# Reading the interface between a minibinder and a DUF2764 protein

The starting design is a 63-residue, three-helix minibinder set against a DUF2764 family protein from Truepera sp. Every structure here is a model, and every verdict on binding is a prediction drawn from the modelled interface rather than a measurement.

Target sequence: MFTYLLASLPTLKLTEAPNLSAEAFLASCERFVSVAGQADLQAVFSPTEDPPSTAVAATWLAWETQWRNAVAQQRAARRRLEASPYLRSHPGYRVDIALRVAEAYARETPLARELALTELCWRLLDELALQDSWGLAALYAYAVKLRLAWRWAGLTDEAGWVALEAAVRQLEASHG

Starting binder: MLKEELLKKLKKVRKISKEGKATPEQRIMLIVFGHRMSDPTSEDPDDKYFELIDKLDDILDQV

The predicted pose of the binder on its target:
């Protein structure tokens, strides 16, 4: 369905800054993608609490929830706490997600762990795209990869400092 | 309270960063923390705070 659009998109690599902005990507989708598809694509870059409008986004949310639950279980074990308050329901179960998260937490350093978890997300997005290689699944997976690539490209000392200060201000205001 | 614990650890990381004591790996992990703070996917503040405390502990344990 979106053969020409998908063929026109630049190749993404997690290790490289993208040559395409989120705004340009969303604009290129506007004429071809349904209103529901556009809403889910926009939500990739502008978070919302609304439930997903498409089956593709719902599928990704389910896989993401599972790996977040697996991570929460690892964190709870490290703190000797029960994980159950931090687990969220999701449809389905993928054994490979559970195994890959456990492998990530066996890595020697916290940075290696974070990279392994990001690589898991990238591979899951490759699988999502393959469910409909010329359809919305491919566009949605591309959007999430584009967000990840931009976030990794923005990793600078200044960005980290800005995030730290913003978090302190936010939490102090909410106590306040 | 998770929120109060998060704030306490954030201020500790801020102090070591301002004093120039953060290692290169700790600086990278701080950037990863910022990435997670801006992540739209957390539905429950306590779940988000729990995860962020874990990441801050990773930063502090590298000192």
């Amino acid at each position: 369905m979106f053969t020409y659009l998908l063929a026109s998109l630049p190749t993404l690599k997690l290790t490289e800054a993208p040559n395409l902005s989120a705004e340009a990507f969303l604009a290129s989708c506007e004429r071809f993608v349904s209103v529901a598809g556009q809403a889910d694509l926009q939500a990739v870059f502008s978070p919302t609490e609304d439930p997903p409008s498409t089956a593709v986004a719902a599928t990704w949310l389910a896989w993401e929830t599972q790996w977040r639950n697996a991570v929460a279980q690892q964190r709870a074990a490290r703190r000797r706490l029960e994980a159950s308050p931090y687990l969220r329901s999701h449809p389905g179960y993928r054994v490979d997600i559970a195994l890959r998260v456990a492998e990530a937490y066996a890595r020697e350093t916290p940075l290696a762990r974070e990279l392994a978890l990001t690589e898991l997300c990238w591979r899951l997005l490759d699988e999502l795209a393959l469910q409909d290689s010329w359809g919305l699944a491919a566009l949605y997976a591309y959007a999430v990869k584009l967000r990840l690539a931009w976030r990794w490209a923005g990793l600078t000392d200044e960005a980290g400092w800005v995030a730290l200060e913003a978090a302190v201000r936010q939490l102090e205001a909410s106590h306040g | 309270m998770l929120k109060e614990e998060l704030l306490k650890k954030l201020k500790k990381v801020r102090k070591i960063s301002k004093e120039g004591k953060a290692t290169p790996e700790q600086r990278i992990m701080l950037i990863v923390f910022g990435h997670r703070m801006s992540d739209p996917t957390s539905e429950d503040p306590d779940d988000k705070y729990f995860e962020l405390i874990d990441k801050l502990d990773d930063i502090l344990d590298q000192v």

Binder helix 1 lies along the target's helix running from Trp161 to Ser174, with its leucines against target Leu164, Val168 and Leu171. Helix 2 reaches from the target's Leu111 and Glu114 across to Leu155 and Ala167. Helix 3 rests Phe50 against the target's Ala76 and Tyr86 and offers acidic side chains to target Arg68, Arg75, Arg78, Arg79 and Arg113.

## Candidate 1

When Lys3Ser/Glu51Asn/Asp57Lys is applied, binding should weaken greatly. In the starting design, Lys3 hydrogen-bonds to target Ser174, Glu51 pairs with target Arg68 and Arg75, and Asp57 with target Arg79. Removing one negative charge and reversing another plausibly suits these arginines poorly, but the variant has no reliable pose to check.

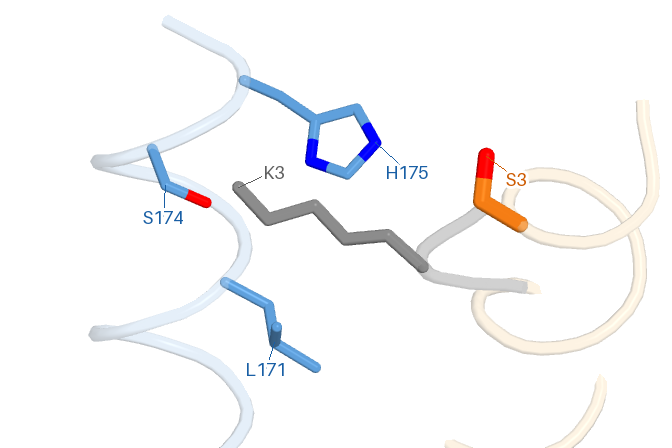
Lys3Ser, overlaid on the earlier pose near target Leu171, Ser174 and His175, with the old side chain gray, the new one orange and target residues blue. Only one of the repeated predictions is pictured each time, with dashes for its possible hydrogen bonds; the text follows the consensus of the predictions, so the two can differ.

## Candidate 2

If the binder takes Leu10Phe/Met37Tyr/Ile53Pro, predicted binding goes down. Leu10 and Met37 both start against target Ala167, where aromatic rings may be hard to fit. Ile53 only grazes the target, but proline lacks the backbone hydrogen a helix needs. The model finds no dependable placement, leaving these explanations untested.

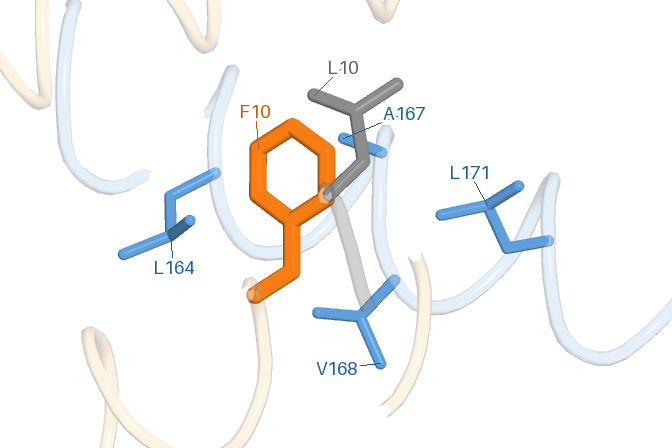
Leu10Phe beside target Leu164, Ala167, Val168 and Leu171.

## Candidate 3

The model estimates that Leu10Phe/Asp47Glu/Asp54Asn sharply diminishes binding. Asp47 is peripheral, while Asp54 starts in a salt bridge with target Arg78. The pose is again uncertain. Phe10 is shared with the previous candidate, which suggests crowding against target Leu164 and Val168 without proving it.

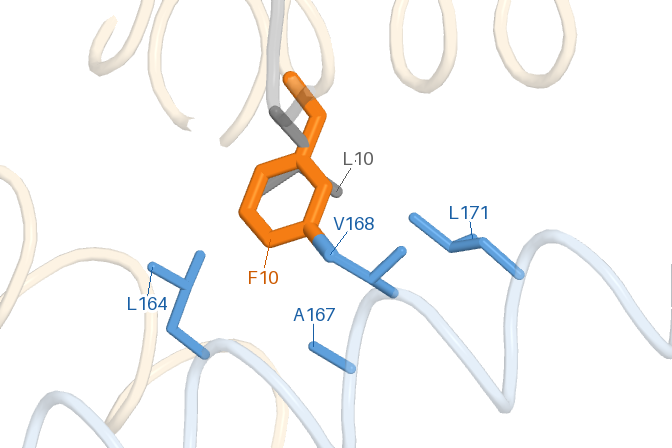
Leu10Phe with target Leu164, Ala167, Val168 and Leu171 around it.

## Candidate 4

Compared with the best design so far, still the original, Met29Phe/Phe50Gln/Asp58Leu ranks lower for predicted binding. It stiffens the side chain lying on target Pro110 and Leu111, replaces the ring beside target Tyr86 with a polar amide, and removes the charge facing target Arg78 and Arg113. Without a trustworthy pose, any of these could be responsible.

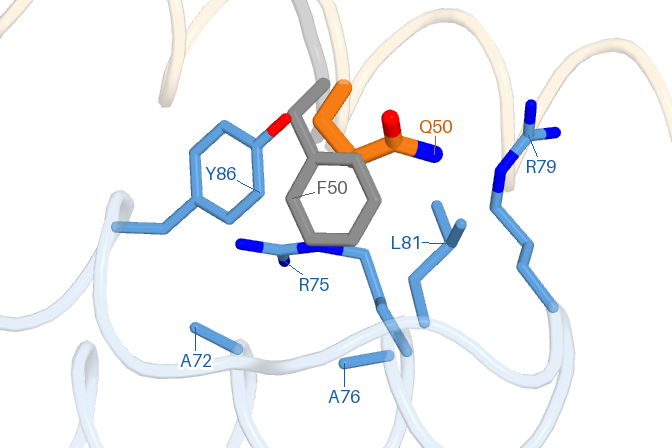
Phe50Gln, overlaid on the earlier pose among target Ala72, Arg75, Ala76, Arg79 and Tyr86.

## Candidate 5

With Ile31Phe/Val32Ile/Gly34Ala/Asp54Ala, binding should strengthen greatly. Phe31 keeps isoleucine's contacts with target Leu155 and Thr156 and extends to Asp157, Gly160 and Trp161. Glycine has no side chain, so it leaves room for a ring to lie close. Ile32 adds target Leu155, and Ala34 settles against target Ala163 and Leu164, with a methyl group that also favors a helix.

Ala54 stays on target Arg75 and makes a backbone hydrogen bond to target Arg79. Both Asp54's and Asp58's salt bridges to target Arg78 disappear, so the design can evidently do without them. Fuller packing along helix 2 is the likely benefit, though no mutation is isolated. All four are carried forward.

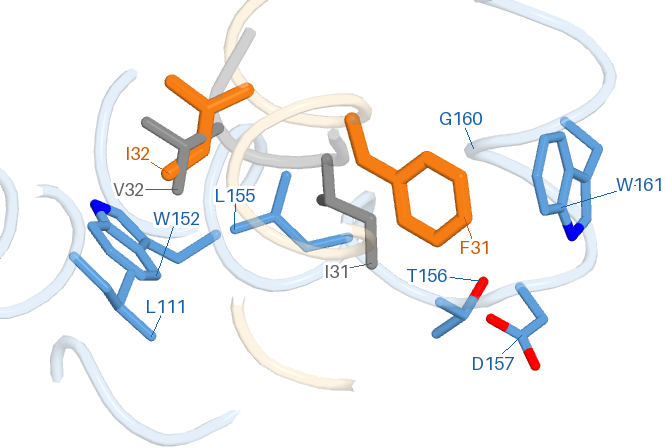
Ile31Phe and Val32Ile near target Leu111, Leu155, Thr156, Gly160 and Trp161.

## Candidate 6

If Met1Ser/Leu7Ile/Gln26Asn is added, binding is expected to go up. Position 7 stays hydrophobic and keeps target Leu171, while trading target Glu172 for His175. Nearby, the binder's Lys3 regains a hydrogen bond to target Ser174. Positions 1 and 26 make no lasting target contact before or after, and the contacts explain the gain only in part. This becomes the best design so far.

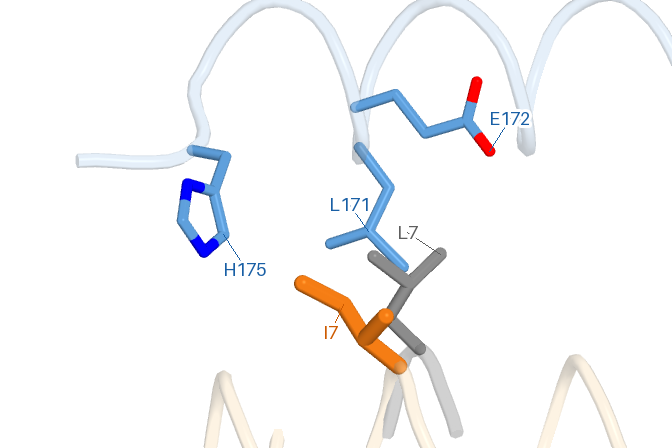
Leu7Ile beside target Leu171, Glu172 and His175.

## Candidate 7

By the model's estimate, Leu2Lys/Leu6Phe/Ile7Val/Phe50Gln reduces binding severely. Leu2 and Phe50 both cover target Tyr86, and both become polar. Leu6 and Ile7, which share target Leu171, become larger and smaller respectively. Two hydrophobic patches are thus probably disturbed together, although no convincing pose emerges.

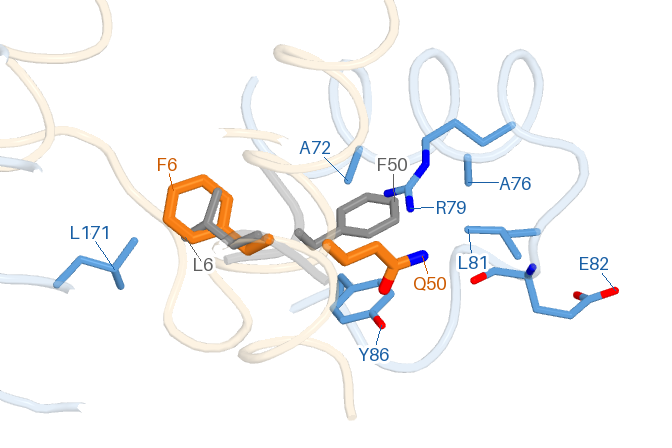
Phe50Gln and Leu6Phe, overlaid on the earlier pose near target Ala72, Ala76, Tyr86 and Leu171.

## Candidate 8

Against the best design so far, Ser42Ile/Glu43Lys/Asp47Gln ranks lower for predicted binding. Ser42 hydrogen-bonds to the backbone of target Thr48, which isoleucine's side chain cannot do. Glu43 and Asp47 give up salt bridges to target Arg68 and Arg88. Lys43 and Gln47 find the backbone of target Thr48 and Tyr86 instead, apparently too little compensation on this arginine-rich surface.

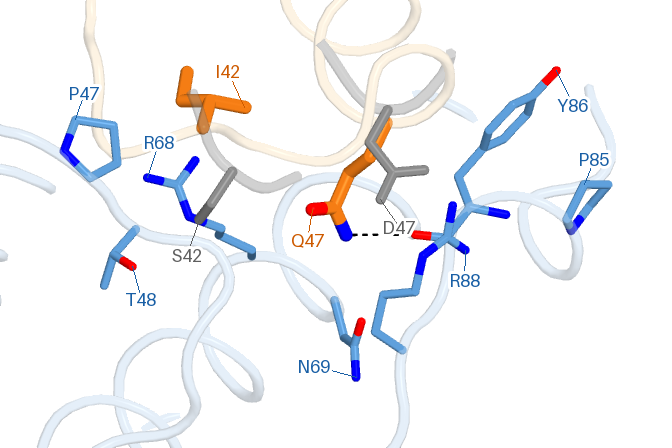
Asp47Gln and Ser42Ile near target Thr48, Arg68, Tyr86 and Arg88.

## Candidate 9

When Asp39Met/Asp58Glu/Gln62His is applied, binding should weaken. Asp39 now pairs with target Arg151, whereas methionine finds no stable partner. Glu58 preserves the salt bridge to target Arg113, and His62 keeps target Pro110 while adding Thr109. The lost charge pair is the likeliest cause, along with the binder's His35 losing its packing against target Gly154 and Ala163.

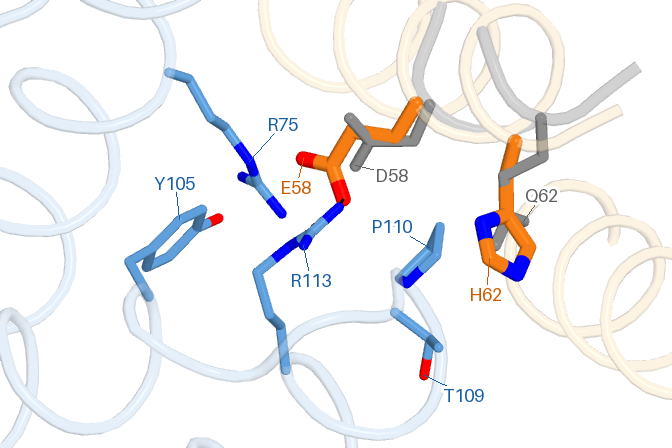
Asp58Glu and Gln62His beside target Thr109, Pro110 and Arg113.

## Candidate 10

If the binder receives Ser17Ala/Ser38Leu, predicted binding rises. Both serines only skim the target. Ala17 now rests on target Trp161, and Leu38 covers target Ala163, Ala166 and Ala167. Those alanines form a low, nonpolar surface that should suit leucine better than a small hydroxyl group. Elsewhere, the binder's Lys18 gains a salt bridge to target Glu165, while Glu51 loses one to target Arg75. Both mutations join the best design so far.

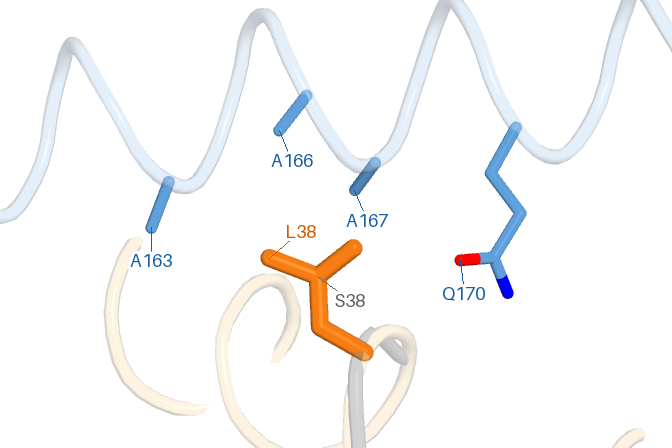
Ser38Leu beside target Ala163, Ala166, Ala167 and Gln170.

## Candidate 11

The model estimates that Arg27Lys/His35Tyr leaves binding about the same. Lys27 reproduces arginine's salt bridge to target Asp157 and its packing on Trp161. Tyr35 keeps the hydrogen bond to the backbone of target Gly154, while exchanging target Arg151 for Leu155. Each replacement seems to do its predecessor's job, and neither is kept.

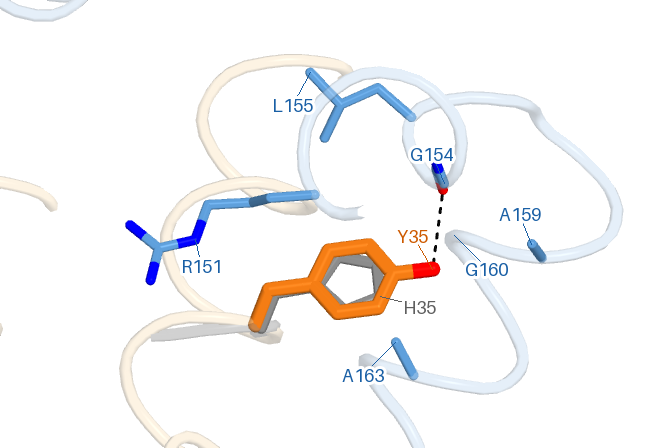
His35Tyr near target Arg151, Gly154, Leu155 and Ala163.

## Candidate 12

Set beside the best design so far, Ile7Thr/Lys55Trp ranks lower for predicted binding. The smaller, polar Thr7 loses target His175 and scarcely reaches Leu171. Trp55 removes a possible repulsion from target Arg75 but sacrifices the salt bridge to target Glu114. The binder's Phe50 also loses target Ala72 and Arg75, so the new bulk may be displacing useful packing.

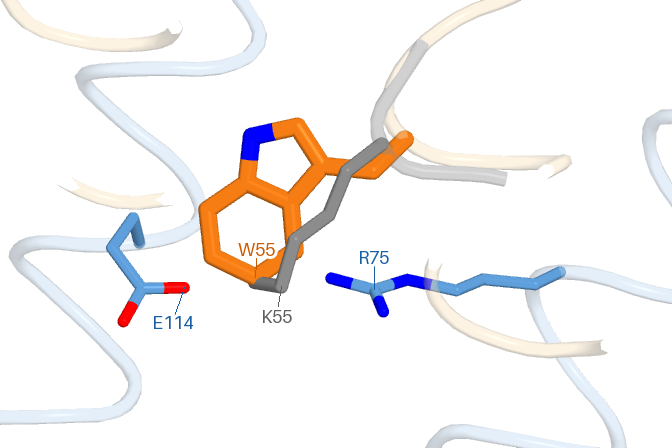
Lys55Trp with target Arg75 and Glu114.

## Candidate 13

With Met37Lys/Phe50Met, binding should weaken greatly. Lys37 still lies on target Ala167 and Leu171 and adds a hydrogen bond to Gln170, though placing a charge near nonpolar surface may carry a cost. Met50 retains only target Tyr86, letting go of Ala72, Arg75 and Ala76. Together with the Gln50 candidates, this suggests that the site needs a broad ring as well as hydrophobicity.

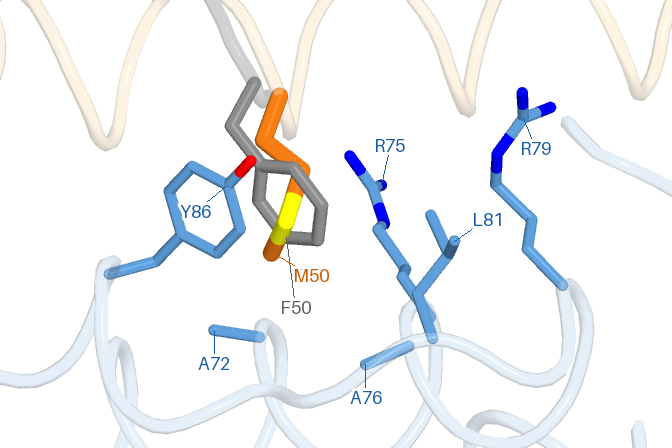
Phe50Met among target Ala72, Arg75, Ala76 and Tyr86.

## Candidate 14

If Leu30His/Ala34Lys is applied, binding is predicted to fall steeply. Leu30 and Ala34 both sit on target Leu164, with Ala34 also against Ala163. A polar ring and a long charged chain would probably be costly to bury here, but the model cannot place this variant with confidence.

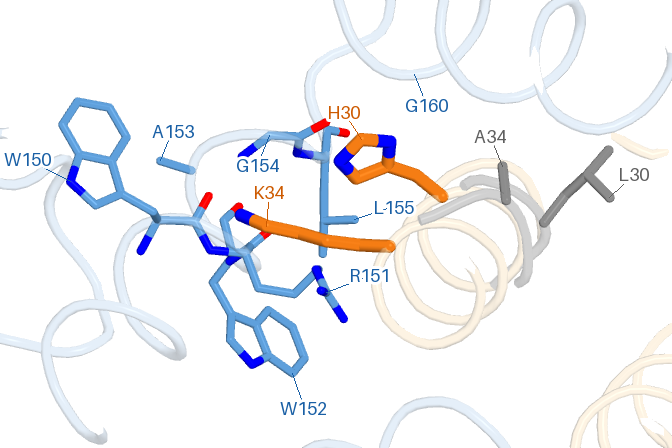
Leu30His and Ala34Lys, overlaid on the earlier pose near target Arg151, Gly154, Leu155 and Gly160.

## Candidate 15

The model estimates that Glu5Asp/Ala34Tyr greatly diminishes binding. Position 5 has no persistent target contact with either residue, which points toward position 34. Tyr34 leaves target Leu164 and spreads over Ala163, Ala166 and Ala167. Meanwhile, the binder's Phe31 loses target Trp161, Ile32 loses target Leu155, and His35 loses its hydrogen bond to target Gly154. The large ring appears to gain its own contacts by prying its neighbors away.

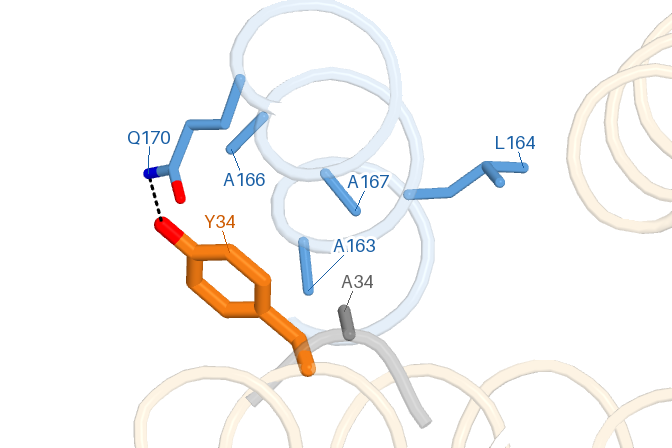
Ala34Tyr beside target Ala163, Leu164, Ala166 and Ala167.

## Candidate 16

Relative to the best design so far, Ala17Glu/Leu30Lys/Ala34Asn/Leu38Tyr ranks far lower for predicted binding. Glu17 still touches target Trp161, but the binder shifts. Lys30 moves from target Leu164 to Leu155 and Thr156, Asn34 hydrogen-bonds to target Arg151, and Tyr38 abandons the target's alanines for Arg68. The binder's Met29 also loses target Pro110 and Leu111. This larger, more polar face of helix 2 seems unable to occupy its former seat.

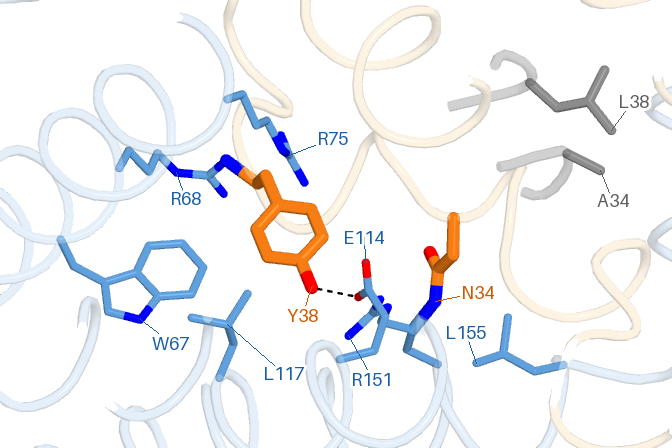
Leu38Tyr and Ala34Asn, with the old binder overlaid on the new pose, near target Arg68, Arg151 and Leu155.

## Candidate 17

When Glu25Asp/His35Tyr/Met37Val is applied, binding should stay roughly level. The shorter Asp25 loses its hydrogen bond to target Thr109 but stays on Leu111. Tyr35 again bonds to the backbone of target Gly154. Val37 retains target Ala167 and Leu171 and gains a backbone hydrogen bond to Gln170. These positions appear to tolerate similar chemistry, and the best design so far stands.

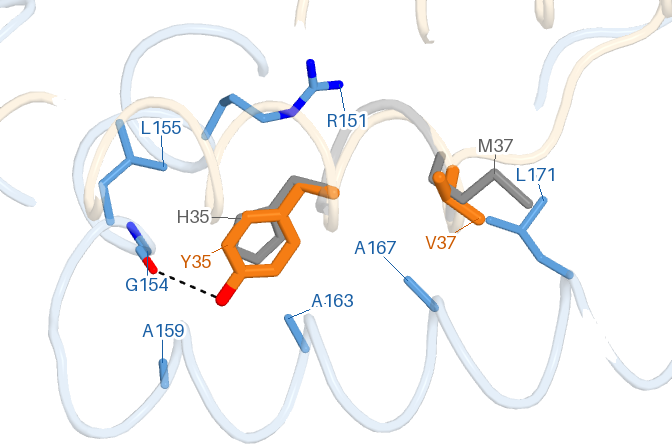
His35Tyr and Met37Val near target Gly154, Leu155, Ala167 and Leu171.

## Candidate 18

If the binder takes Leu10Val/Ile28Phe/Asp46Tyr/Ala54Trp, predicted binding drops sharply. Val10 still meets target Val168, Tyr46 gains packing on target Tyr86, and Trp54 adds target Ala72 to Arg75. However, Phe28 loses target Leu111, and the binder's Phe31 loses target Leu155. The added rings may unsettle helix 2, though the contacts do not fully explain so large a fall.

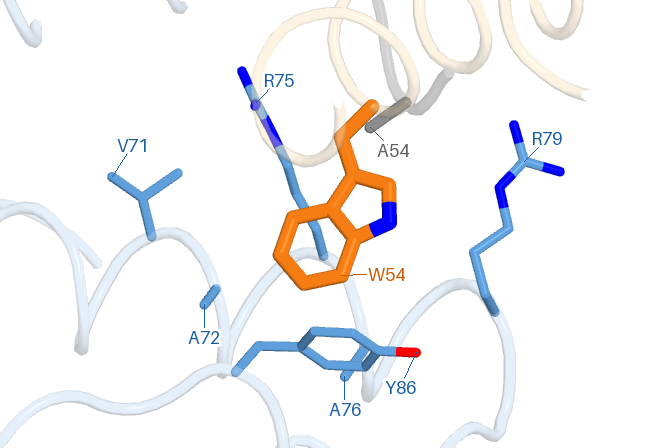
Ala54Trp near target Ala72, Arg75, Ala76 and Arg79.

## Candidate 19

By the model's estimate, Glu4Phe/Leu38Gly/Asp58Arg/Gln62Met reduces binding greatly. Glu4 and Gln62 lie at the edges, by target His175 and Pro110 respectively. Gly38 removes the side chain covering the target's alanines, and Arg58 puts a positive charge where aspartate pairs with target Arg113. Those two are the natural suspects, but there is no reliable pose to confirm either.

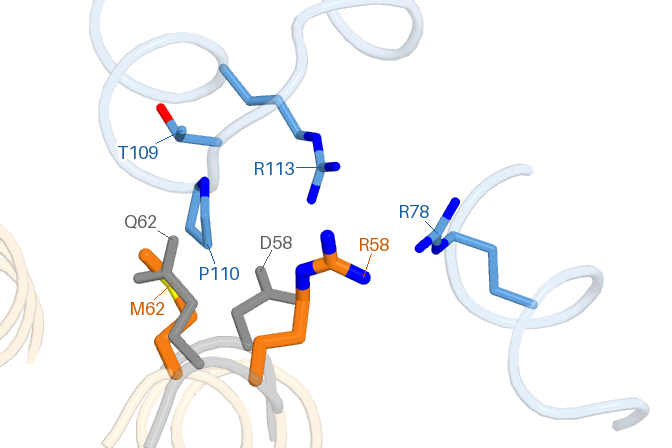
Asp58Arg and Gln62Met near target Arg78, Thr109, Pro110 and Arg113.

## The final design and what this target wants

The best design overall is candidate 10, which also carries the mutations of candidates 5 and 6. Its predicted binding is far better than the starting design's, and its modelled interface is a confident one.

Final binder: SLKEELIKKLKKVRKIAKEGKATPENRIMLFIFAHRMLDPTSEDPDDKYFELIAKLDDILDQV

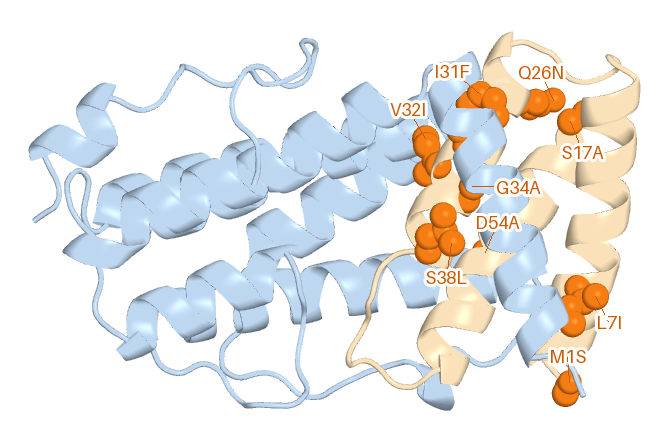
The final complex, with the target pale blue, the binder pale orange and side chains that differ from the start as orange spheres.

Most mutations were tested in groups, so preferences at single positions remain inferences. The predictions chiefly favor a close, nonpolar fit along binder helix 2: phenylalanine at 31 against target Gly160 and Trp161, isoleucine at 32 against target Leu155, leucine at 30 and a small alanine at 34 against target Leu164, and leucine at 38 over the target's alanines. Position 35 accepts histidine or tyrosine bonding to target Gly154, and position 37 methionine or valine.

On either side, the predictions favor aliphatic residues at binder positions 6, 7 and 10 along target Val168 and Leu171, alanine at 17 against target Trp161, and phenylalanine at 50 between target Ala72 and Tyr86. Around these patches, they favor complementary charges: acids at binder positions 39, 47, 51, 57 and 58 for the target's arginines, and arginine or lysine at 27 for target Asp157.

They disfavor large or polar side chains at binder position 34, polar ones at 7 and 30, loss of the ring at 50, and positive charges at 57 or 58. Extra bulk is favored only where it fills available space and leaves neighboring contacts in place.